# Editing an antibody against a YtkA-like protein

The target is a YtkA-like domain-containing protein from Jeotgalicoccus, possibly a single domain of it: MKRFLTLFMTTIIAVTLAACGNSDADNQDHSMHENTDEVHPLEVELTVPSEITAGEAVEFKAHVFMDGEPLEADSMMFEVKKGDESIAMVDGEYQDNGDYTIDYTFEEAGTYEVIAHTDAMHQHTMPIEEVTVK

The starting antibody Fv has heavy (HC) and light (LC) chains, each numbered sequentially: VH: EVQLQQSGPELVKPGASVKISCKASGYDFDYKSINWVKQSHGKNLEWIGLINPKNGYIRYNQKFKGKATLTVDKSSRTAYMELLSLTSEDSAVYYCARNYDLTSSASVWGAGTTVTVSS VL: DIQMTQTTSSLSASLGDRVTISCRASQDIYDRVHWYQQKPDGTVNLLIFYTSFLSSGVPSRFSGSGSGTDYSLTISNLEQEDIATYFCQQRKSRVRTFGGGTKLEIK

The predicted pose of the binder on its target:
């Protein structure tokens, strides 16, 4: 009688944080020394409505923050994919307090991925939400 | 359909200021930022900045900070750019442009406003 | 600022030709490139957004490609109406920057 051991491989992706100072005159305040003992990942929370009907405009929202503090990104782009195909790429509109939004209308029912491509503080982060449209 | 209607050409003296307008129609003005672009000598395009009409948020190209001031009037659905302390280097065509949106027509640019600074 | 370079400032081609206009970024821009057409009368149209997506109403003879730092606009089967100056723009950074433009003329 053999016990079947299911090994879950937990892949810890080490995010290499770029602590690049293309620095100006204020570099000496040592915000940069934080990069060795206070390296903070760029975090983005992507929110999509729980109920989506084809033909109805819905809001995508990405909340951008680092170490609990919201910030304005360098760029924010929402991508909508169906399978492997990118069907939309739309600039996020900055609303304040780290919030980026767009209004989007899915034309057809189906399963999609929504990706918030975010660049800030020399990092690139892209949270993904799978959505079902009826 | 979506349109951005810009004010007419301006002939101004050095040291003066000018305010040009960009009136939006055919979409909800609050939903998309208005960008401003300078074109010098029919060639180089430079992004000046944007303004979000919903909340008044402004992002400037640092090169134009202090030169350009962006505002909106939501009741008239009009964006404005004021250029200060004009020199001959400010002589250009200035465009307003809306951020694009896949769920509507392609991005929209105004026809441009020619500013000529001459003594 | 991210610099966008269009090394060809002008080119001439014949009707029906296929032309490729190049644009290089000073750093990786993650496909965040738009292409604009400026007609001789000054009218500016968005042709291609985010490297390869065709803007609504733009003829399918226009296409875009590239990755990393190197991007291009291709026009197949040139028509008279394609006489224009073509600009790339990066949208990776907070400060959007344009290439210097490529003026296309028909022989």
């Amino acid at each position: 009688m053999k016990r079947f051991l299911t090994l879950f491989m937990t892949t810890i992706i080490a995010v290499t944080l770029a602590a690049c100072g293309n620095s100006d005159a204020d570099n000496q305040d040592h915000s940069m020394h934080e990069n060795t003992d206070e390296v903070h990942p760029l975090e983005v929370e992507l929110t999509v409505p729980s109920e989506i009907t084809a033909g109805e405009a819905v809001e995508f929202k990405a909340h951008v923050f680092m170490d609990g503090e919201p910030l304005e990104a360098d760029s924010m782009m929402f991508e909508v994919k169906k399978g492997d195909e990118s069907i939309a790429m739309v600039d996020g509109e900055y609303q304040d307090n780290g919030d980026y939004t767009i209004d989007y209308t899915f034309e057809e029912a189906g399963t999609y991925e929504v990706i918030a491509h975010t660049d800030a503080m020399h990092q690139h982060t892209m949270p993904i939400e799978e959505v079902t449209v009826k | 359909e979506v349109q951005l209607q810009q004010s007419g050409p301006e002939l101004v003296k050095p040291g003066a200021s000018v305010k040009i307008s960009c009136k939006a129609s055919g979409y909800d003005f609050d939903y998309k930022s208005i960008n401003w672009v300078k074109q010098s000598h029919g060639k180089n395009l430079e992004w000046i900045g944007l303004i979000n009409p919903k909340n008044g948020y402004i992002r400037y190209n640092q090169k134009f900070k202090g030169k350009a001031t962006l505002t909106v009037d939501k009741s008239s659905r009009t964006a404005y750019m004021e250029l200060l302390s004009l020199t001959s280097e400010d002589s250009a065509v200035y465009y307003c442009a809306r951020n694009y949106d896949l769920t509507s027509s392609a991005s929209v640019w105004g026809a441009g406003t020619t500013v000529t600074v001459s003594s | 600022d991210i610099q966008m370079t269009q090394t060809t400032s002008s080119l001439s081609a014949s009707l029906g030709d296929r032309v490729t206009i190049s644009c290089r970024a000073s750093q990786d821009i993650y496909d965040r490139v738009h292409w604009y057409q400026q007609k001789p009368d000054g009218t500016v149209n968005l042709l291609i957004f985010y490297t390869s997506f065709l803007s609504s109403g733009v003829p399918s003879r226009f296409s875009g490609s590239g990755s990393g730092t190197d991007y291009s606009l291709t026009i197949s089967n040139l028509e008279q109406e394609d006489i224009a100056t073509y600009f790339c723009q990066q949208r990776k950074s907070r400060v959007r920057t344009f290439g210097g433009g490529t003026k296309l003329e028909i022989k």

Nothing here has been measured: every structure and every change in binding is a computer prediction.

## Around the target's Asp119 and Met89

What does LC R32S do? LC Arg32 forms a salt bridge with the target's Asp119 and hydrogen bonds with Ser75 and the His117 backbone. Predicted affinity rises, making this variant the incumbent, the best design so far. The serine has no lasting contact, but LC Tyr50 switches its hydrogen bond from the target's Asp91 to His117. Removing a bulky side chain may let its neighbours settle.

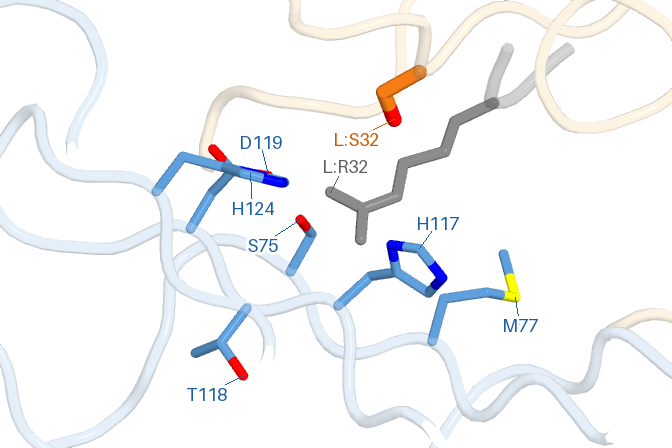
LC R32S near the target's Ser75, His117 and Asp119, with the old side chain gray, the new orange and target residues blue. Throughout, dashed lines are the polar contacts of just the one model drawn; the discussion ignores those that don't recur across predictions.

How about HC L102M/LC F53Q? HC Leu102 rests against the target's Ala88, and LC Phe53 against Ser86 and Met89. Predicted affinity falls sharply, and no reliable pose emerges. Polar glutamine may suit this largely nonpolar patch poorly, though either edit could be responsible.

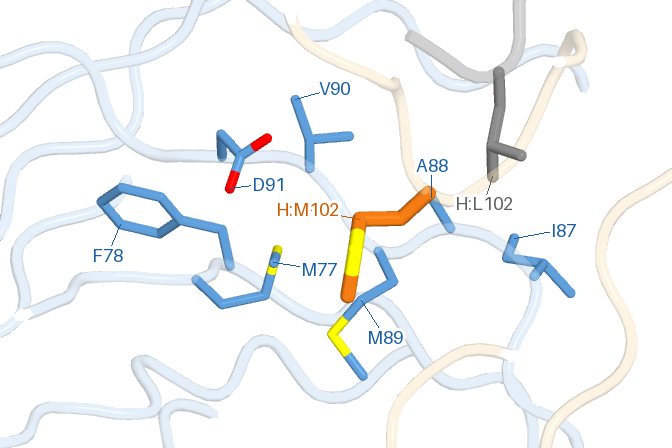
HC L102M near the target's Ala88, Met89 and Val90, with the variant overlaid on the incumbent's pose.

## The third light-chain loop

What happens with LC S93Y? LC Ser93 only grazes the target's Asp74. The variant is expected to be a weaker binder. Tyrosine adds no real contact, while LC Tyr30 loses its packing on the target's His124 and LC Tyr50 its hydrogen bond to His117. The large ring may disturb the neighbouring loops.

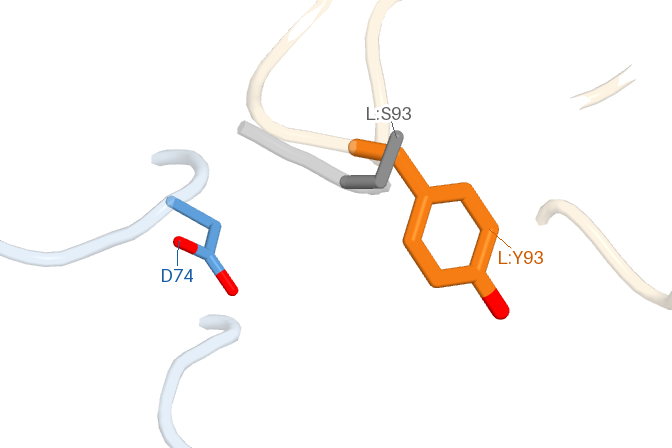
LC S93Y beside the target's Asp74.

And next door, with LC K92L? LC Lys92 lies against the target's Asp119 and forms a salt bridge with it. Predicted affinity falls. Leucine keeps the packing, and its backbone hydrogen-bonds to Ser75, but it cannot pair with an acid. The positive charge probably matters here.

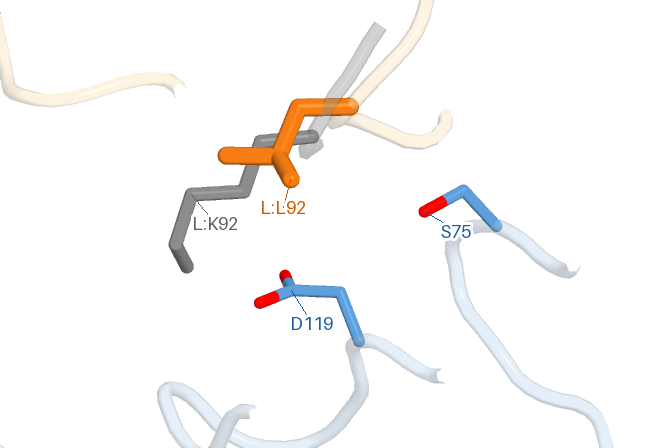
LC K92L with the target's Ser75 and Asp119.

How does LC R91F/R96L fare? LC Arg91 has a salt bridge to the target's Asp91 and a backbone hydrogen bond to Ser75, while LC Arg96 bonds to the Asp74 backbone. A much weaker binder is predicted. Phenylalanine packs on the target's Met77, leucine finds no steady partner, and HC Arg59 loses its bonds to the Ala73 and Asp74 backbone. Removing positive charge from an acidic surface is the likely cost, though the edits cannot be separated.

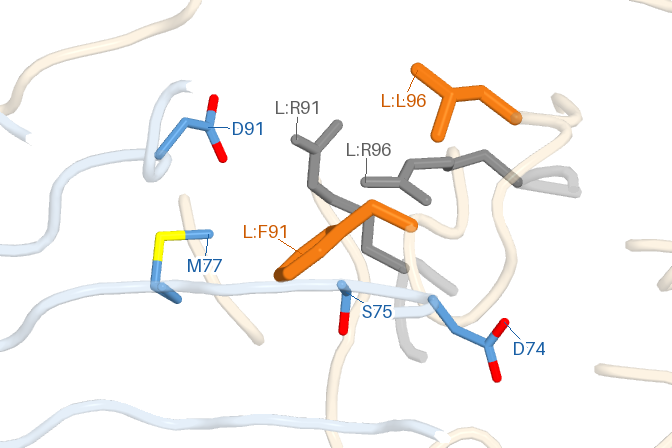
LC R91F/R96L with the target's Asp74, Ser75, Met77 and Asp91.

## The second loops and the target's strands

What follows from LC F53E? The ring of LC Phe53 covers the target's Ser86 and Met89. Predicted affinity drops steeply, with no dependable pose. This lone edit suggests that the methionine surface is better served by a broad, nonpolar ring than by a charge that prefers water.

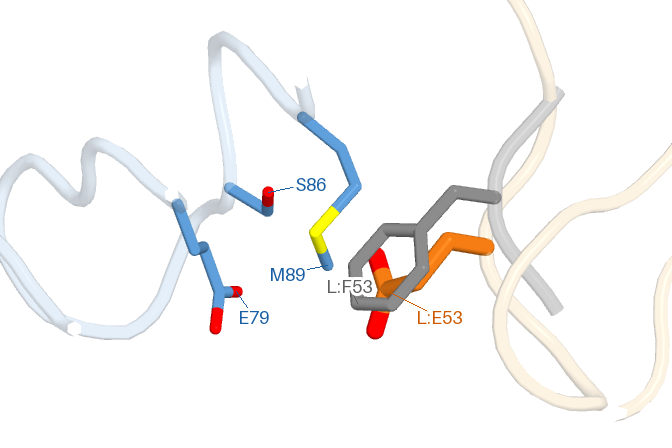
LC F53E near the target's Glu79, Ser86 and Met89, with the variant overlaid on the incumbent's pose.

What about HC N52R/LC Y50T? HC Asn52 hydrogen-bonds to the target's Tyr94 backbone, and LC Tyr50 packs on Met89 and His117, also bonding to the latter. The pair is expected to bind far more weakly, and its placement is uncertain. Threonine may be too short to fill the ring's space, arginine may crowd its site, or both.

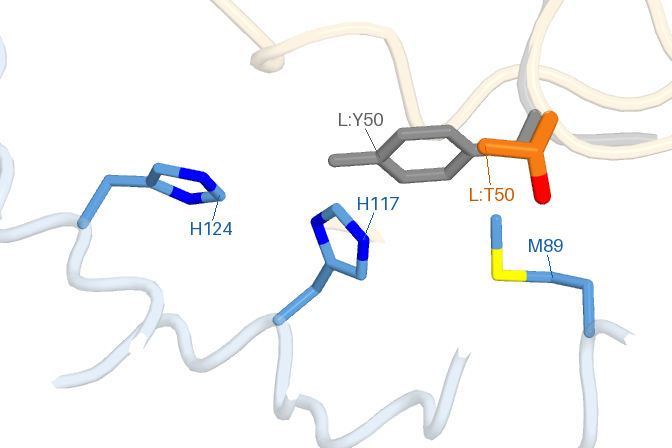
LC Y50T near the target's Met89, His117 and His124, with the variant overlaid on the incumbent's pose.

## Beside the target's Asp74 and Ser75

What does LC S93G bring? LC Ser93, as before, just brushes the target's Asp74. Predicted affinity rises, and this becomes the incumbent. Glycine is equally peripheral, but the LC Lys92 backbone gains a hydrogen bond to Ser75, and LC Tyr50 moves from His117 back to the target's Asp91. Given the tyrosine result, this position seems to favor a small, flexible residue that lets the loop adjust.

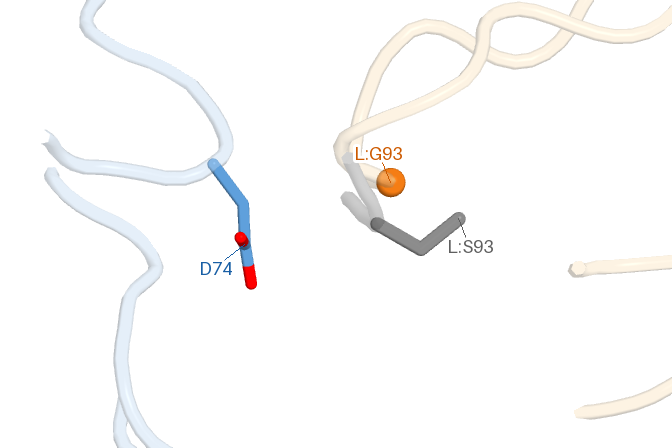
LC S93G beside the target's Asp74.

Where does LC F53L/K92D lead? LC Phe53 packs on the target's Ser86 and Met89, while LC Lys92 bonds to Ser75 and pairs with Asp119. Predicted affinity falls a long way. The antibody takes a different pose, with leucine making no stable contact and aspartate hydrogen-bonding to the target's His122. Repulsion from Asp119 and loss of the ring could both contribute.

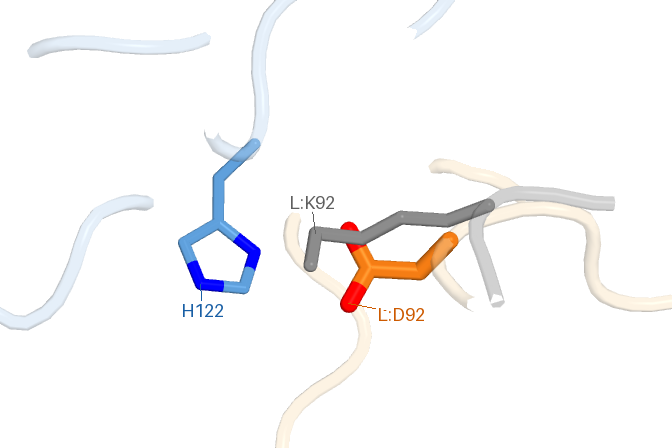
LC K92D near the target's His122, with the incumbent overlaid on the variant's pose.

## The heavy chain along the target's Val90 and Asp91

What comes of HC Y100T/L102A? HC Tyr100 packs on the target's Met89 and bonds to its backbone, while HC Leu102 lies against Ala88 and Val90. The result is expected to be a stronger binder and becomes the incumbent. Threonine hydrogen-bonds to both backbone and side chain of the target's Asp91, whereas alanine only skims its neighbours. LC Tyr50 returns to His117. Smaller side chains may let the loop approach the strand closely enough for those bonds, though neither edit is tested alone.

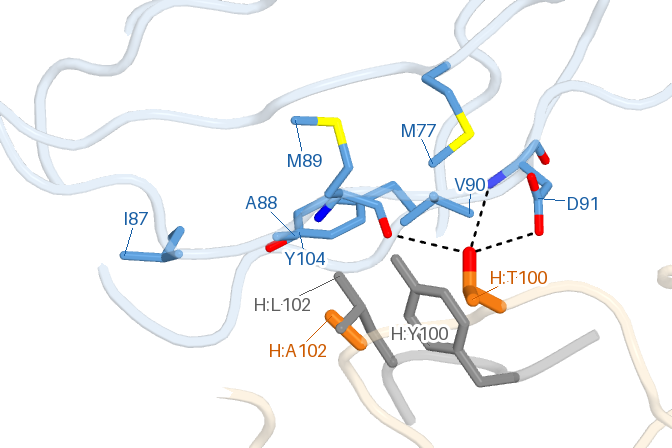
HC Y100T/L102A along the target's Ala88, Met89, Val90 and Asp91.

Does HC K32L make a difference? HC Lys32 has only glancing contact with the target's Val90, Asp91, Glu93 and Ile102. Predicted affinity is about the same, so the incumbent stays. Leucine grazes Glu93, and HC Asn52 trades the Tyr94 backbone for Glu93. The lysine's charge apparently contributes little despite the nearby acids.

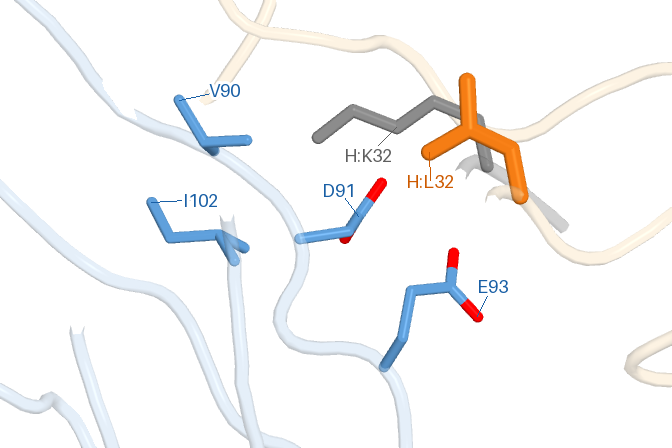
HC K32L near the target's Val90, Asp91, Glu93 and Ile102.

And HC D101M? HC Asp101 scarcely reaches the target's Val90. Predicted affinity holds steady, and the edit is not kept. Methionine only brushes Met89 and Val90, probably too lightly for its hydrophobic side chain to help.

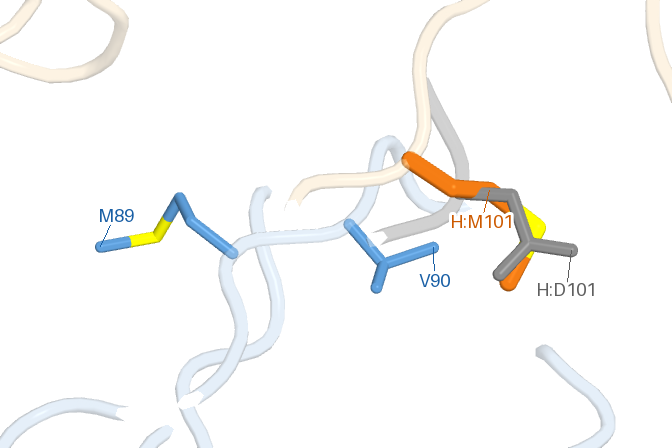
HC D101M near the target's Met89 and Val90.

## Around the target's Glu72, Tyr94 and Asp103

How does HC Y57T/LC R96I compare? HC Tyr57 packs on the target's Glu72 and Tyr94 and hydrogen-bonds to Glu72. LC Arg96 now has a salt bridge with the target's Asp91. Predicted affinity falls. Threonine keeps only the Tyr94 packing, and isoleucine has no steady contact. Each edit leaves an acid without one of its partners, so either may explain the loss.

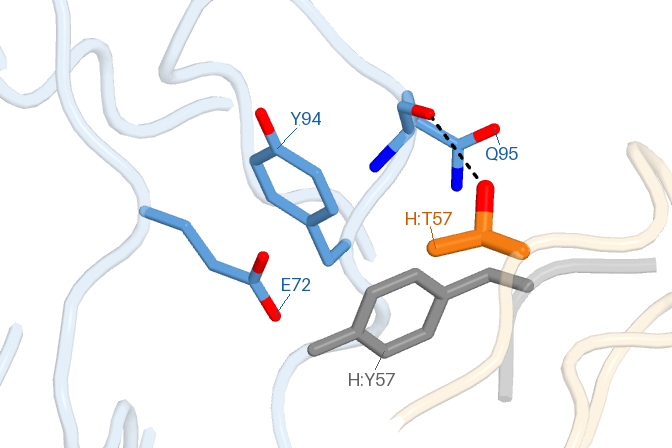
HC Y57T with the target's Glu72, Tyr94 and Gln95.

What happens with HC Y31K/Y57H? HC Tyr31 packs against and hydrogen-bonds to the target's Asp103, while HC Tyr57 engages Glu72 and Tyr94. A stronger binder is predicted, and it takes over as the incumbent. Lysine forms a salt bridge with Asp103, and histidine, unlike threonine, keeps the Glu72 hydrogen bond along with the Tyr94 packing. The new charge pair is a plausible cause, but the credit cannot be divided.

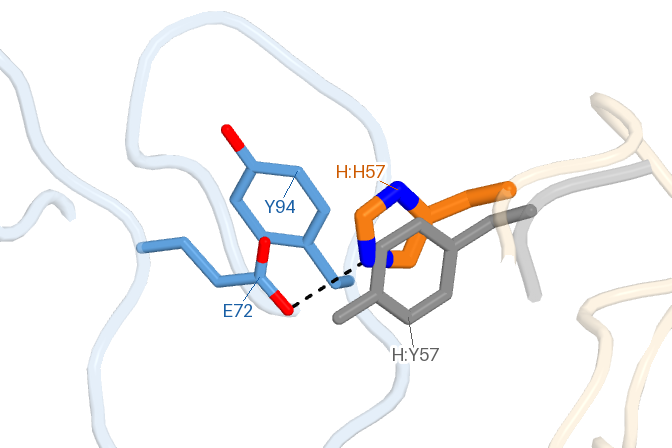
HC Y57H with the target's Glu72 and Tyr94.

Does HC N52Q change anything? HC Asn52 bonds to the target's Tyr94 backbone. Predicted affinity is essentially unchanged, and the incumbent stands. The longer glutamine bonds to Glu93 instead, apparently an even exchange.

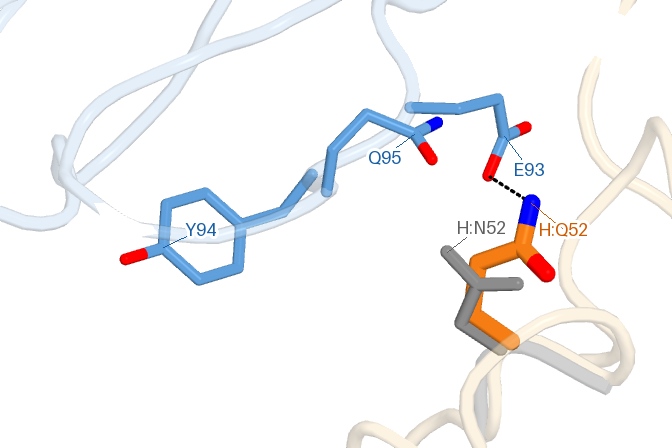
HC N52Q near the target's Glu93, Tyr94 and Gln95.

What about HC A102S? In the incumbent, HC Ala102 now packs on the target's Tyr104. The variant is expected to bind about equally well and is not carried forward. Serine makes the same contact, and its hydroxyl seems to find no partner.

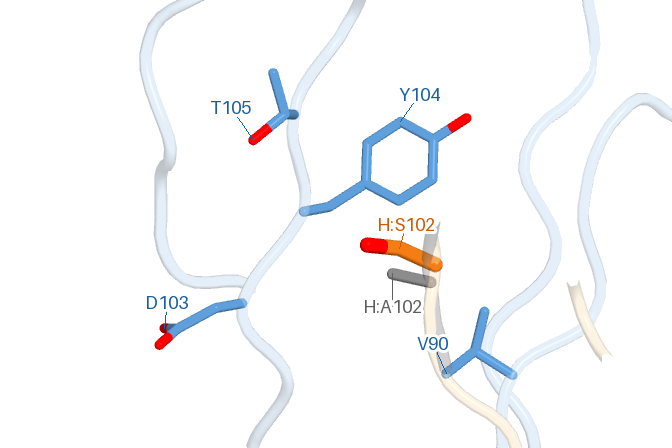
HC A102S near the target's Val90, Asp103 and Tyr104.

## What this target wants from a binder

The best design combines HC Y31K/Y57H/Y100T/L102A with LC R32S/S93G. It has a confidently modelled interface and is expected to be a much stronger binder than the starting antibody.

Its sequence is: VH: EVQLQQSGPELVKPGASVKISCKASGYDFDKKSINWVKQSHGKNLEWIGLINPKNGHIRYNQKFKGKATLTVDKSSRTAYMELLSLTSEDSAVYYCARNTDATSSASVWGAGTTVTVSS VL: DIQMTQTTSSLSASLGDRVTISCRASQDIYDSVHWYQQKPDGTVNLLIFYTSFLSSGVPSRFSGSGSGTDYSLTISNLEQEDIATYFCQQRKGRVRTFGGGTKLEIK

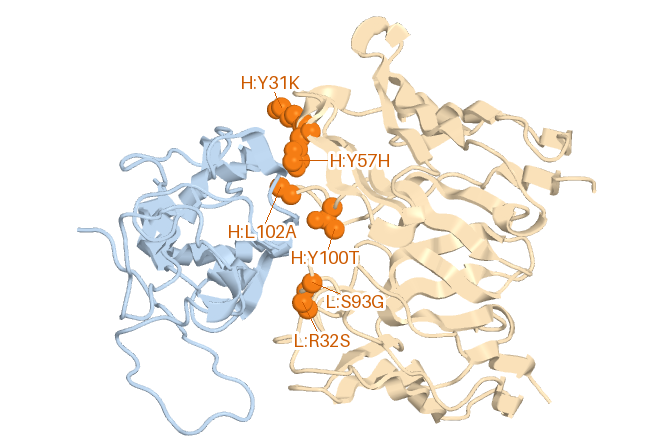
The final complex, with the target pale blue, the binder pale orange and side chains that differ from the start as orange spheres.

The predictions favor positive charges facing the target's acids: LC Lys92 at Asp119, LC Arg91 at Asp91 and HC Lys31 at Asp103, with LC Arg96 also worth keeping. Only Lys92 is tested alone. HC Arg59 and LC Arg94, never edited, pair with Glu72 and Asp74.

They also favor aromatic rings at LC Tyr50 and Phe53 over the target's Met89, and at HC 57 a ring that can bond to Glu72 while packing on Tyr94. Short polar residues, HC Thr100, Asn99, Ser33, Asn52 and Asn55, hydrogen-bond along the target from Asp91 to Gln95. Small residues suit LC 32 and 93 and work at HC 102, while HC 32 and 101 appear tolerant.

The predictions argue against bulk at LC 93, an acid at LC 53, and hydrophobic replacements for the basic residues at LC 91, 92 and 96. Yet a salt bridge is not automatically worth keeping: the modelled antibody does better with serine than with arginine at LC 32.